Editing an antibody Fv against Caenorhabditis elegans R07B1.6

The target is the uncharacterized C. elegans protein R07B1.6: MHLFFAHILAVSIVVRITDSCAATSGTTTTTIAPTTCTTCTTDLIGIVTGNDGDMTPTSAITADANGCSVITYTCERTPVVATDVVLITFYSDSQNPTDVGTENGVGTANVVMNCVNGQWVKEGIVINDVECQIIT

The starting Fv, its residues marked HC (heavy) or LC (light) and numbered sequentially along each chain: VH: EVQLVESGGGLVQPGGSLRLSCAASGFTFDVSYMNWVRQAPGKGLEWVGQIKFKLLGYTTHYAESVKGRFTISRDDSKNSLYLQMNSLKTEDTAVYYCAREGFGAFSSINYWGQGTTVTVSS VL: DIVMTQTPLSLSVTPGQPASISCKSSQSLLKDGRRTLLNWVLQKPGQSPQRLIYEVSKRFSGVPDRFSGSGSGTDFTLKISRVEAEDVGVYYCMQNLNLYTFGQGTKLEIK

Structure prediction before any mutation:
Amino acid sequence: MHLFFAHILAVSIVVRITDSCAATSGTTTTTIAPTTCTTCTTDLIGIVTGNDGDMTPTSAITADANGCSVITYTCERTPVVATDVVLITFYSDSQNPTDVGTENGVGTANVVMNCVNGQWVKEGIVINDVECQIIT
Amino acid sequence: EVQLVESGGGLVQPGGSLRLSCAASGFTFDVSYMNWVRQAPGKGLEWVGQIKFKLLGYTTHYAESVKGRFTISRDDSKNSLYLQMNSLKTEDTAVYYCAREGFGAFSSINYWGQGTTVTVSS
Amino acid sequence: DIVMTQTPLSLSVTPGQPASISCKSSQSLLKDGRRTLLNWVLQKPGQSPQRLIYEVSKRFSGVPDRFSGSGSGTDFTLKISRVEAEDVGVYYCMQNLNLYTFGQGTKLEIK
Repeated sequence: MHLFFAHILAVSIVVRITDSCAATSGTTTTTIAPTTCTTCTTDLIGIVTGNDGDMTPTSAITADANGCSVITYTCERTPVVATDVVLITFYSDSQNPTDVGTENGVGTANVVMNCVNGQWVKEGIVINDVECQIIT
Repeated sequence: EVQLVESGGGLVQPGGSLRLSCAASGFTFDVSYMNWVRQAPGKGLEWVGQIKFKLLGYTTHYAESVKGRFTISRDDSKNSLYLQMNSLKTEDTAVYYCAREGFGAFSSINYWGQGTTVTVSS
Repeated sequence: DIVMTQTPLSLSVTPGQPASISCKSSQSLLKDGRRTLLNWVLQKPGQSPQRLIYEVSKRFSGVPDRFSGSGSGTDFTLKISRVEAEDVGVYYCMQNLNLYTFGQGTKLEIK
């Protein structure tokens, strides 16, 4: 009977599972609820240290247009040194040689991740570690 | 999945020229150091050279055995690495591997292509 | 250049027996008093090289625990506690302190 988390907004033969924001008026559906996209915390991301040029990035959590959490890690010296070559590398597992990607910049670099199902995700891949480096 | 596919190998006479290509996918090519490594028949691995990425001025380094004859370049828009080989010698006969170098925790050569064969003979 | 010297250059081993490979560098591979930049790489017959061990003794994910690395300064050892058929190939030590150099390789064969 339950095809989905039911919304009672429509005359329906089938209990449905779909979410609708802002004015949910009595119909509910069973799906991955939007609230699983607001539960992510900074402690889900390990900070890699000890390699050449490593430093601690800063982080900030904000919300996207759907109310889901977004984290931004920023790699820069304080105060910013405009000639630095800066890397920020993000990993699914920093203990394996599979890195997921690297962003770079002059003076600063950042990486943005979305909270999906209680985990930080970039381009469909769960990210568990970040590493901030100044290279010369 | 990281993939590196070399091409352009073949038979060439001493003194000739050849250009190798490497098509890359599955990683952020434009912020990676890229390397060429070769292996002569029945011999070990020999590093050939490295090219850095754009923000570091595409700086290159070469093994002494190839300096002045080989040139590494890259085209980030095509995710491609190149090796221009001039003034070829019989000792340049080898399988040539394209190799990716990571940063951070694994800042060393960590992925290798399948290789392309260069034969320099009369 | 940093010269890497491997011994032996060839091993022939009965399955289930241990194997040991030595690598010496012409200078210390220690970086900034913290990390020793010595790696082990395997090239199986007809294949490209593949990573085994980094920072002397750290196994990459998926590398069996019968592989172990040790050493310090200029002297390093790769050990295989019980050699299996899939372990055949050529083993290289590689330094990444200053660009790259490889040892000569050690060919491991099964009797």

All structures and outcomes here are predictions, with no measured affinity behind them.

1. The first design makes HC L55H, replacing a CDR-H2 leucine that lies against target Val85, Asn104, Gly105 and Val106. It is inferior to the start by the score. The histidine hydrogen-bonds to the Thr83 backbone and contacts Thr83 through Val85, leaving the Asn104 strand, while neighboring contacts rearrange. Leucine probably fits this partly hydrophobic patch better than a polar ring.

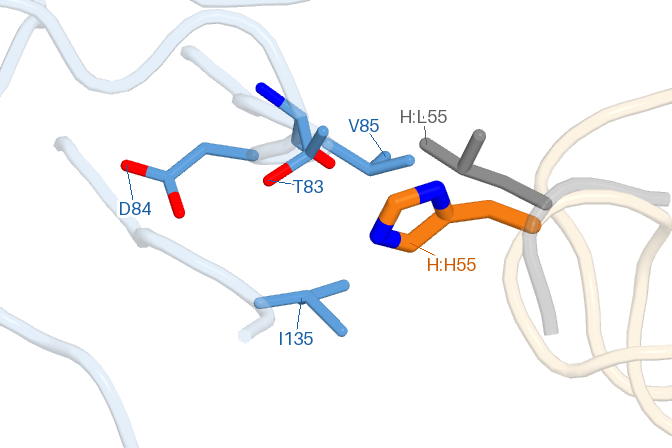
HC L55H near target Thr83, Asp84 and Val85, with the old binder overlaid on the new pose; the old side chain is gray, the new orange and target residues blue. Each close-up shows one of several predicted models, with close polar atoms joined by dashes; the description keeps to bonds found in a majority of the models.

2. HC K52R and LC N96S change residues with no stable hold on the target. The design scores level with the start, which remains the running best. Neither replacement makes a lasting contact, which may explain the indifference, although the HC Phe103 backbone gains a hydrogen bond to target Tyr91.

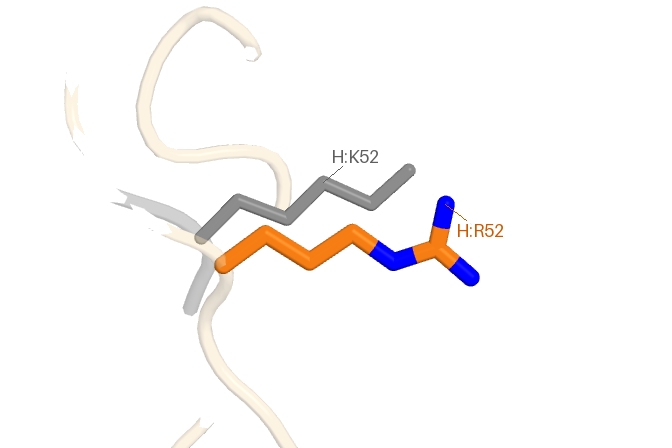
HC K52R, with no target residue near enough to draw.

3. HC A105M alters a CDR-H3 alanine that touches target Tyr91 and hydrogen-bonds through its backbone to Tyr91 and Glu131. The edit is computed to be neutral and is not kept. Methionine spreads over Val48, Tyr91, Ser94 and Pro97 but loses the bond to Tyr91. There appears to be room here, though filling it brings no net gain.

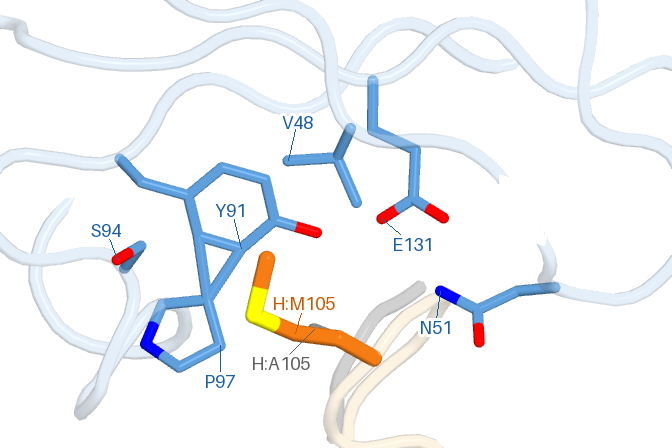
HC A105M among target Val48, Tyr91, Ser94, Pro97 and Glu131.

4. LC F60W enlarges a CDR-L2 ring resting on target Pro97. By the score, this is probably inferior to the running best. Tryptophan still meets Pro97, but HC Phe106 and LC Ser61 lose their packing against target Asn96, while new contacts form at target Asp99. The bulkier ring may disturb the fit around this loop.

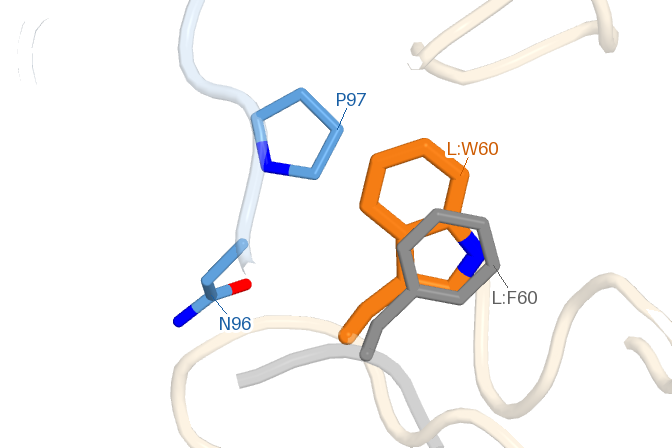
LC F60W beside target Asn96 and Pro97.

5. HC Y111L replaces a tyrosine that hydrogen-bonds to target Thr98. It is computed to be probably unfavorable, so the start stands. Leucine has no hydroxyl to offer and finds no persistent contact. Small gains elsewhere, including HC Asn110 against target Pro97, seem not to cover the loss.

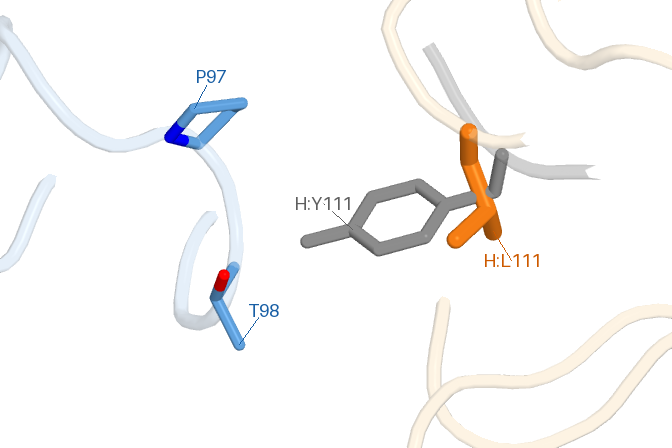
HC Y111L near target Pro97 and Thr98.

6. This design pairs HC F103H with LC R35K. The phenylalanine sits on target Leu87, and the arginine only grazes the target's Gly50 to Asp52 loop. The pair is far superior by the score and becomes the running best. Histidine keeps the Leu87 contact, lysine lies against Asn51 and hydrogen-bonds to it, and HC Thr28 reaches target Gly101. A smaller, polar ring may suit a site bordered by target Thr89 and Gln133, but this design cannot separate the edits.

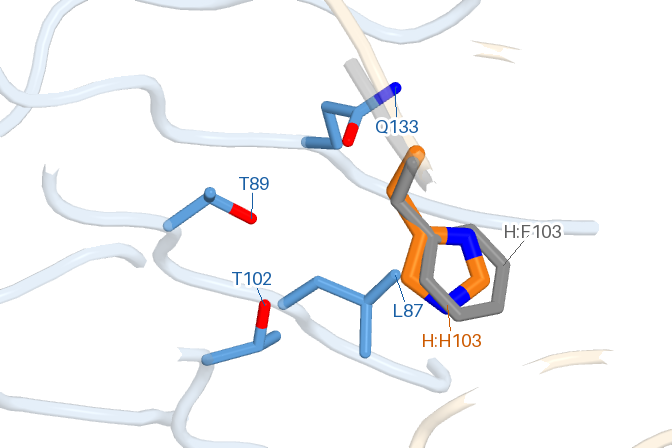
HC F103H with target Leu87, Thr89, Thr102 and Gln133.

7. HC L55Q returns to the leucine spanning target Val85 and Asn104 through Val106. The edit is computed to be strongly unfavorable against the running best. Glutamine holds Val85 and hydrogen-bonds to Asn104, but gives up Gly105 and Val106. As with histidine here, a hydrogen bond seems a poor exchange for leucine's nonpolar packing.

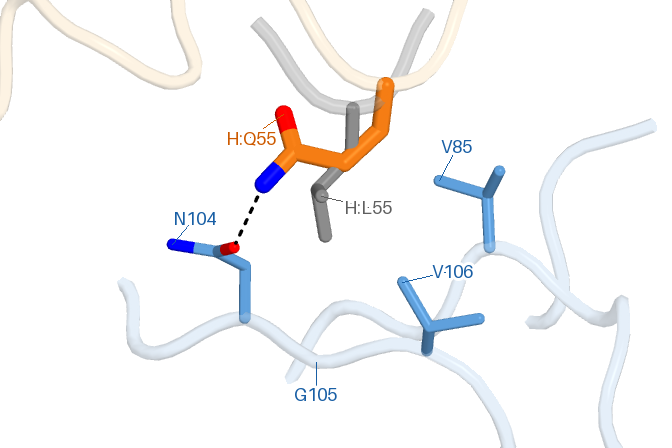
HC L55Q beside target Val85, Asn104, Gly105 and Val106.

8. HC F106L trims a CDR-H3 ring that contacts target Tyr91, Ser94, Asn96, Pro97 and Thr98. The design is superior by the score, and the edit is carried forward. In this model leucine retains only Pro97, so the contacts do not explain the gain. Perhaps the smaller side chain is easier to accommodate against the target loop.

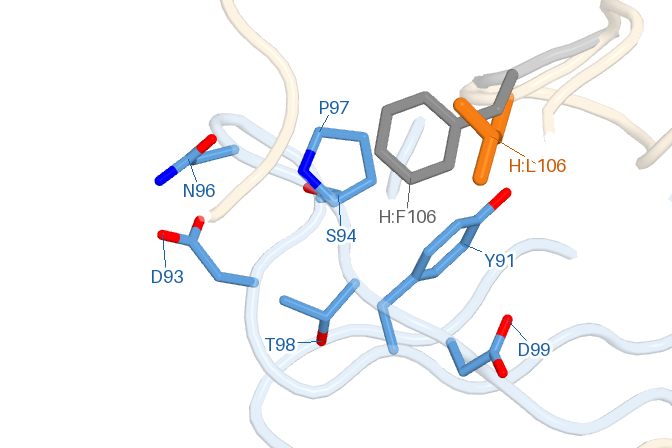
HC F106L with target Tyr91, Ser94, Asn96, Pro97 and Thr98.

9. LC K35R restores the original arginine where lysine hydrogen-bonds to target Asn51. The score is essentially unchanged, and lysine stays. Arginine keeps that bond, leans on Asn51 and adds a salt bridge to target Asp52, without evident benefit. Since either basic residue serves, HC His103 is the likelier source of the gain in design 6.

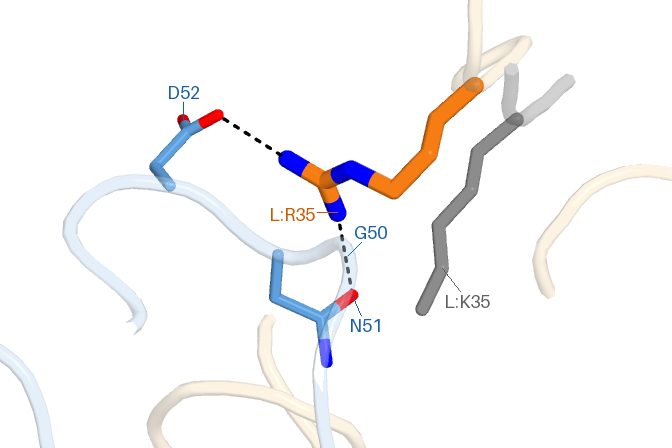
LC K35R at target Gly50, Asn51 and Asp52.

10. HC F53M comes with LC D32N/R34S/K35T. The phenylalanine covers target Val85 and Leu87; LC Asp32 sits near the like-charged target Asp52, LC Arg34 brushes Gly50, and LC Lys35 bonds to Asn51. Together the edits are computed to be unfavorable. Methionine only skims its patch, asparagine grazes Asp52, serine has no lasting partner, and threonine bonds to the Gly50 backbone. Lost aromatic packing is a plausible cause, though the LC edits may contribute.

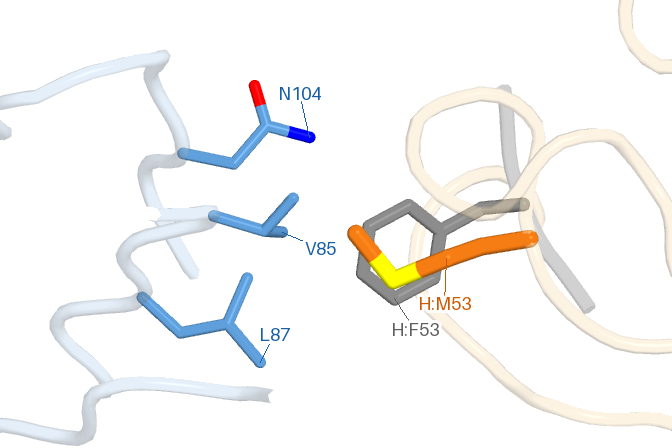
HC F53M near target Val85, Leu87 and Asn104.

11. HC Y33I/A105R replaces a tyrosine that just reaches target Ile135 and the alanine bonded to target Tyr91 and Glu131. The design roughly ties the running best and is set aside. Arginine lies along Val48, Tyr91 and Pro97, keeps the backbone bond to Glu131 and forms a salt bridge with Asp129. Isoleucine makes no stable contact, and CDR-H2 loses some packing at target Val85 and Ile135, so gains and losses may cancel.

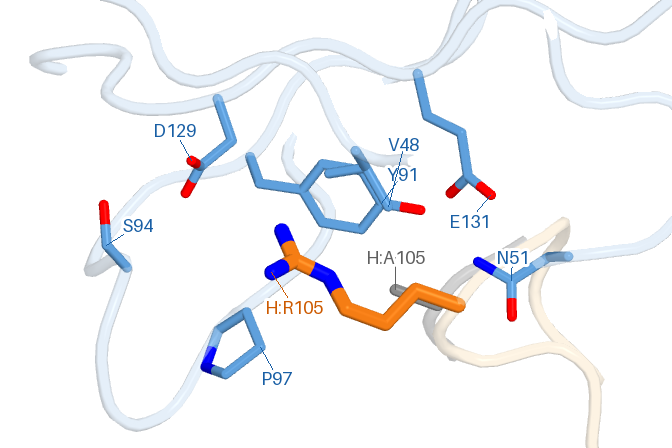
HC A105R with target Val48, Tyr91, Pro97, Asp129 and Glu131.

12. HC T28S/H103L changes a threonine at the fringe of target Gly101 and Thr102, and the histidine that contacts Leu87 and bonds through its backbone to Tyr91. By the score, the result is far inferior. Serine packs more closely and bonds to the Thr102 backbone. Leucine keeps Leu87, but the Tyr91 bond disappears, as does the one from HC Gly104 to target Gln133. Histidine may help seat the CDR-H3 backbone, although a cost from serine cannot be excluded.

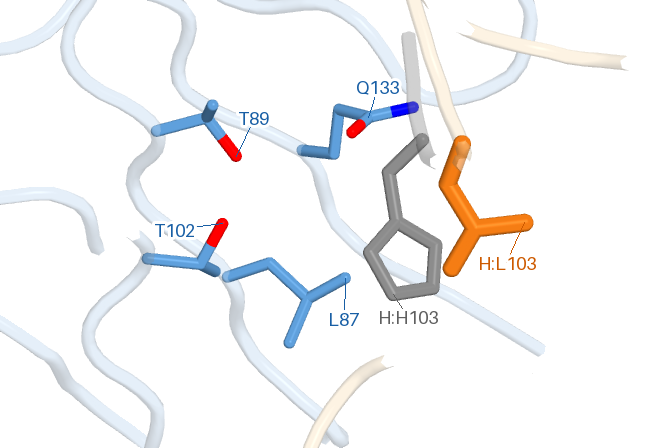
HC H103L among target Leu87, Thr89, Thr102 and Gln133.

13. HC Y33I/A105R is now combined with LC D32S/R34G. Beforehand, the tyrosine skims target Ile135, the alanine bonds to Tyr91 and Glu131, the aspartate lies near Asp52, and the LC arginine brushes Gly50. The combination is computed to be unfavorable. HC Arg105 again pairs with target Asp129, but the other new residues make no lasting contacts, CDR-H2 packing thins, and LC Lys35 loses target Asn51. Comparison with design 11 points toward the LC pair, perhaps because glycine loosens CDR-L1.

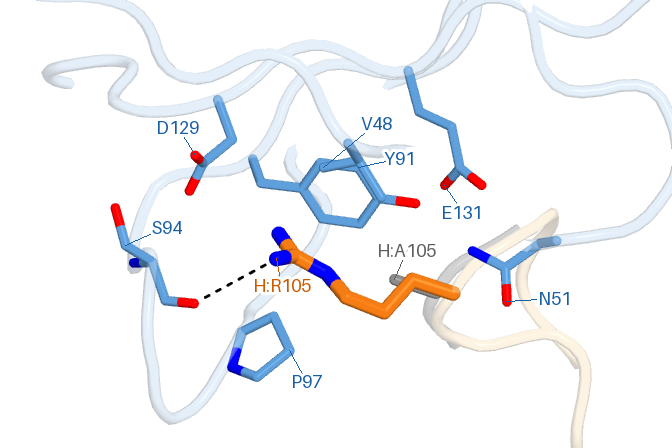
HC A105R beside target Tyr91, Ser94, Pro97 and Asp129.

14. HC A105H tests a ring in place of the alanine at target Tyr91 and Glu131. It is computed to make little difference, and alanine stays. Histidine preserves the backbone bonds and adds packing with Val48 and Pro97, while HC Gly104 loses its bond to target Gln133. As with methionine, extra bulk alone appears to earn nothing here.

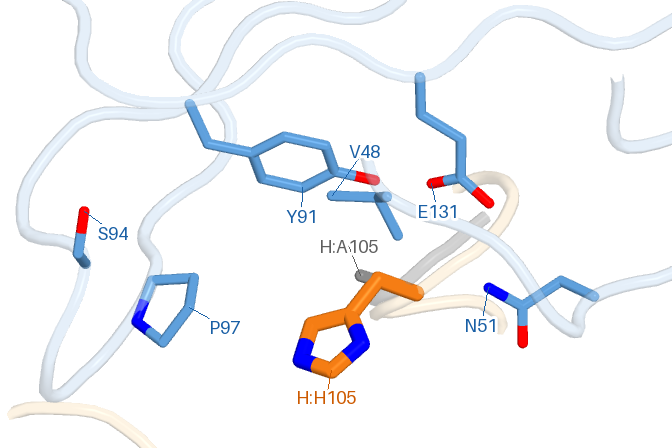
HC A105H with target Val48, Tyr91, Pro97 and Glu131.

15. HC V31F/L55Y/L56P/H103L edits every HC CDR. The valine contacts target Thr102 and Asn104, the leucines cover Val85, the Asn104 strand and Ile135, and the histidine meets Leu87 and Tyr91. This design is far inferior by the score, and it adopts a different pose. Phenylalanine lands on Val85 and Ile135, tyrosine on Leu87 and Ile135, and HC Leu103 on Val85 and Asn104, while proline makes only glancing contacts. The original fit probably cannot absorb so much change, but no single edit can be blamed.

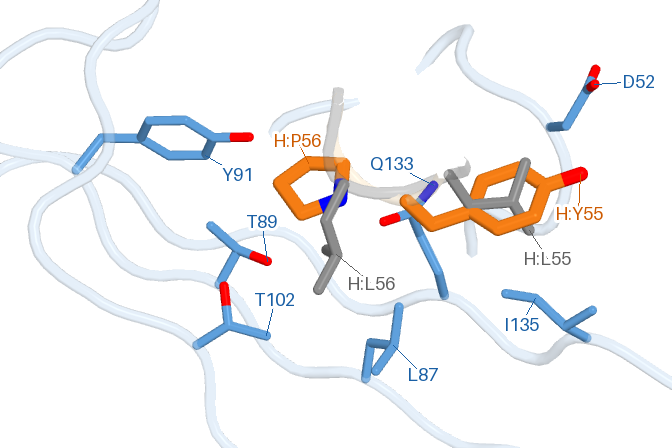
HC L55Y/L56P near target Leu87, Thr89, Gln133 and Ile135, with the old binder overlaid on the new pose.

16. HC T28S/L106F changes the threonine bordering target Gly101 and Thr102 and the leucine on target Pro97. The pair is computed to be strongly unfavorable. Serine bonds to the Thr102 backbone and phenylalanine spreads across Tyr91 and Ser94 through Pro97, yet the salt bridge from HC Arg100 to target Asp99 is lost. This agrees with the preference for leucine in design 8, though HC T28S, shared with design 12, may also hurt.

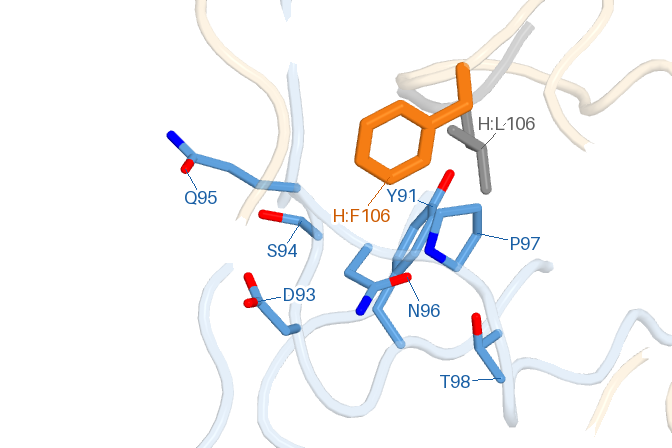
HC L106F beside target Tyr91, Ser94, Gln95, Asn96 and Pro97.

17. HC A105R/S108T is joined by LC D32S/L37K. The alanine bonds to target Tyr91 and Glu131, the aspartate lies close to target Asp52, and HC Ser108 and LC Leu37 have no regular target partner. The design is superior by the score and becomes the running best. Arginine packs along Val48, Tyr91 and Pro97 and bridges to Asp129, this time with CDR-H2 packing intact. Serine removes the like-charge pairing, though LC Lys35 loses its Asn51 bond. Better charge matching on this acidic target may help, but design 13 also carries HC A105R and LC D32S. The accompanying edits therefore seem to matter, even though HC Thr108 and LC Lys37 make no stable target contact.

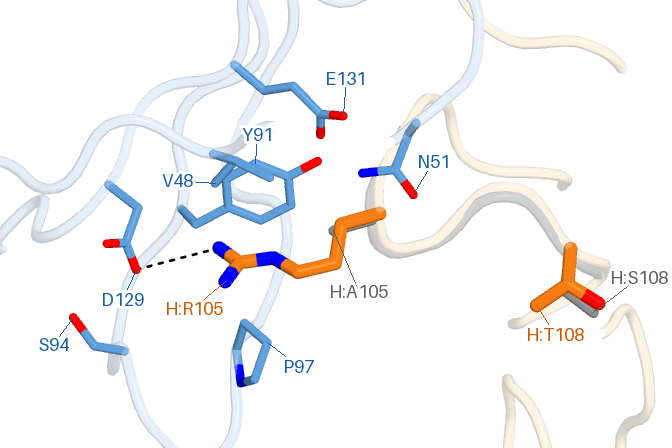
HC A105R/S108T with target Val48, Tyr91, Pro97, Asp129 and Glu131.

18. HC T28H/V31F puts rings into CDR-H1, where the threonine now bonds to the target Thr102 backbone and the valine rests on Thr102 and Asn104. It is far inferior to the running best by the score. Histidine finds no lasting contact, phenylalanine keeps only Asn104, and the pose shifts. HC Leu55 slips off target Gly105 and Val106, and HC Arg100 loses its salt bridge to Asp99. The larger side chains probably do not fit against this strand.

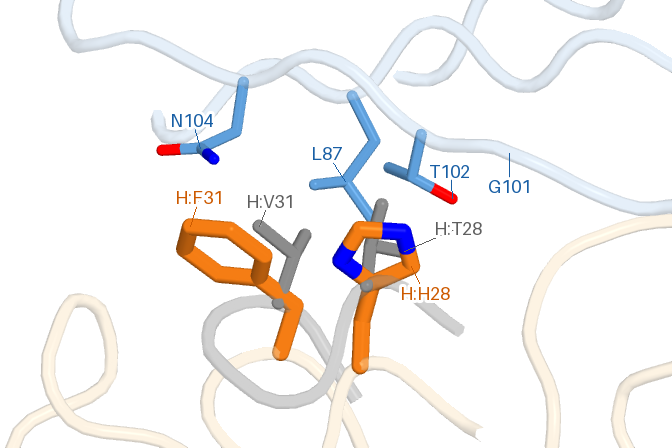
HC T28H/V31F near target Leu87, Gly101, Thr102 and Asn104.

The overall best is design 17, computed to be far superior to the start and with a confidently predicted interface. It carries HC F103H/A105R/F106L/S108T and LC D32S/R35K/L37K: VH: EVQLVESGGGLVQPGGSLRLSCAASGFTFDVSYMNWVRQAPGKGLEWVGQIKFKLLGYTTHYAESVKGRFTISRDDSKNSLYLQMNSLKTEDTAVYYCAREGHGRLSTINYWGQGTTVTVSS VL: DIVMTQTPLSLSVTPGQPASISCKSSQSLLKSGRKTKLNWVLQKPGQSPQRLIYEVSKRFSGVPDRFSGSGSGTDFTLKISRVEAEDVGVYYCMQNLNLYTFGQGTKLEIK

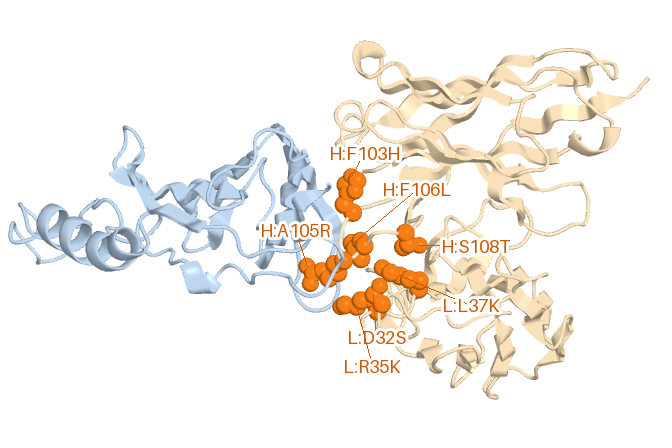
The whole final complex, with the target pale blue, the binder pale orange and side chains that differ from the start as orange spheres.

The predictions favor a binder that covers target Val85, Leu87, Val106 and Ile135 with the nonpolar HC Phe53, HC Leu55 and HC Leu56, and sets compact HC Thr28 and HC Val31 against the Thr102 strand. In CDR-H3 they favor histidine at HC 103 and leucine over phenylalanine at HC 106, with backbone hydrogen bonds to target Tyr91, Glu131 and Gln133. Basic side chains meet the target's acids: HC Arg100 at Asp99, HC Arg105 at Asp129 and LC Lys31 at Asp52. HC 105 tolerates several side chains, with arginine part of a gain only in combination, and LC 35 accepts lysine or arginine.

The predictions argue against polar replacements for HC Leu55 and, less certainly, against enlarging LC Phe60 or putting leucine at HC 111. Combinations that crowd CDR-H1, remove the HC Phe53 ring, or include HC Ser28 or HC Leu103 also fare poorly. On this target, preserving the modelled fit seems to count for more than adding contacts.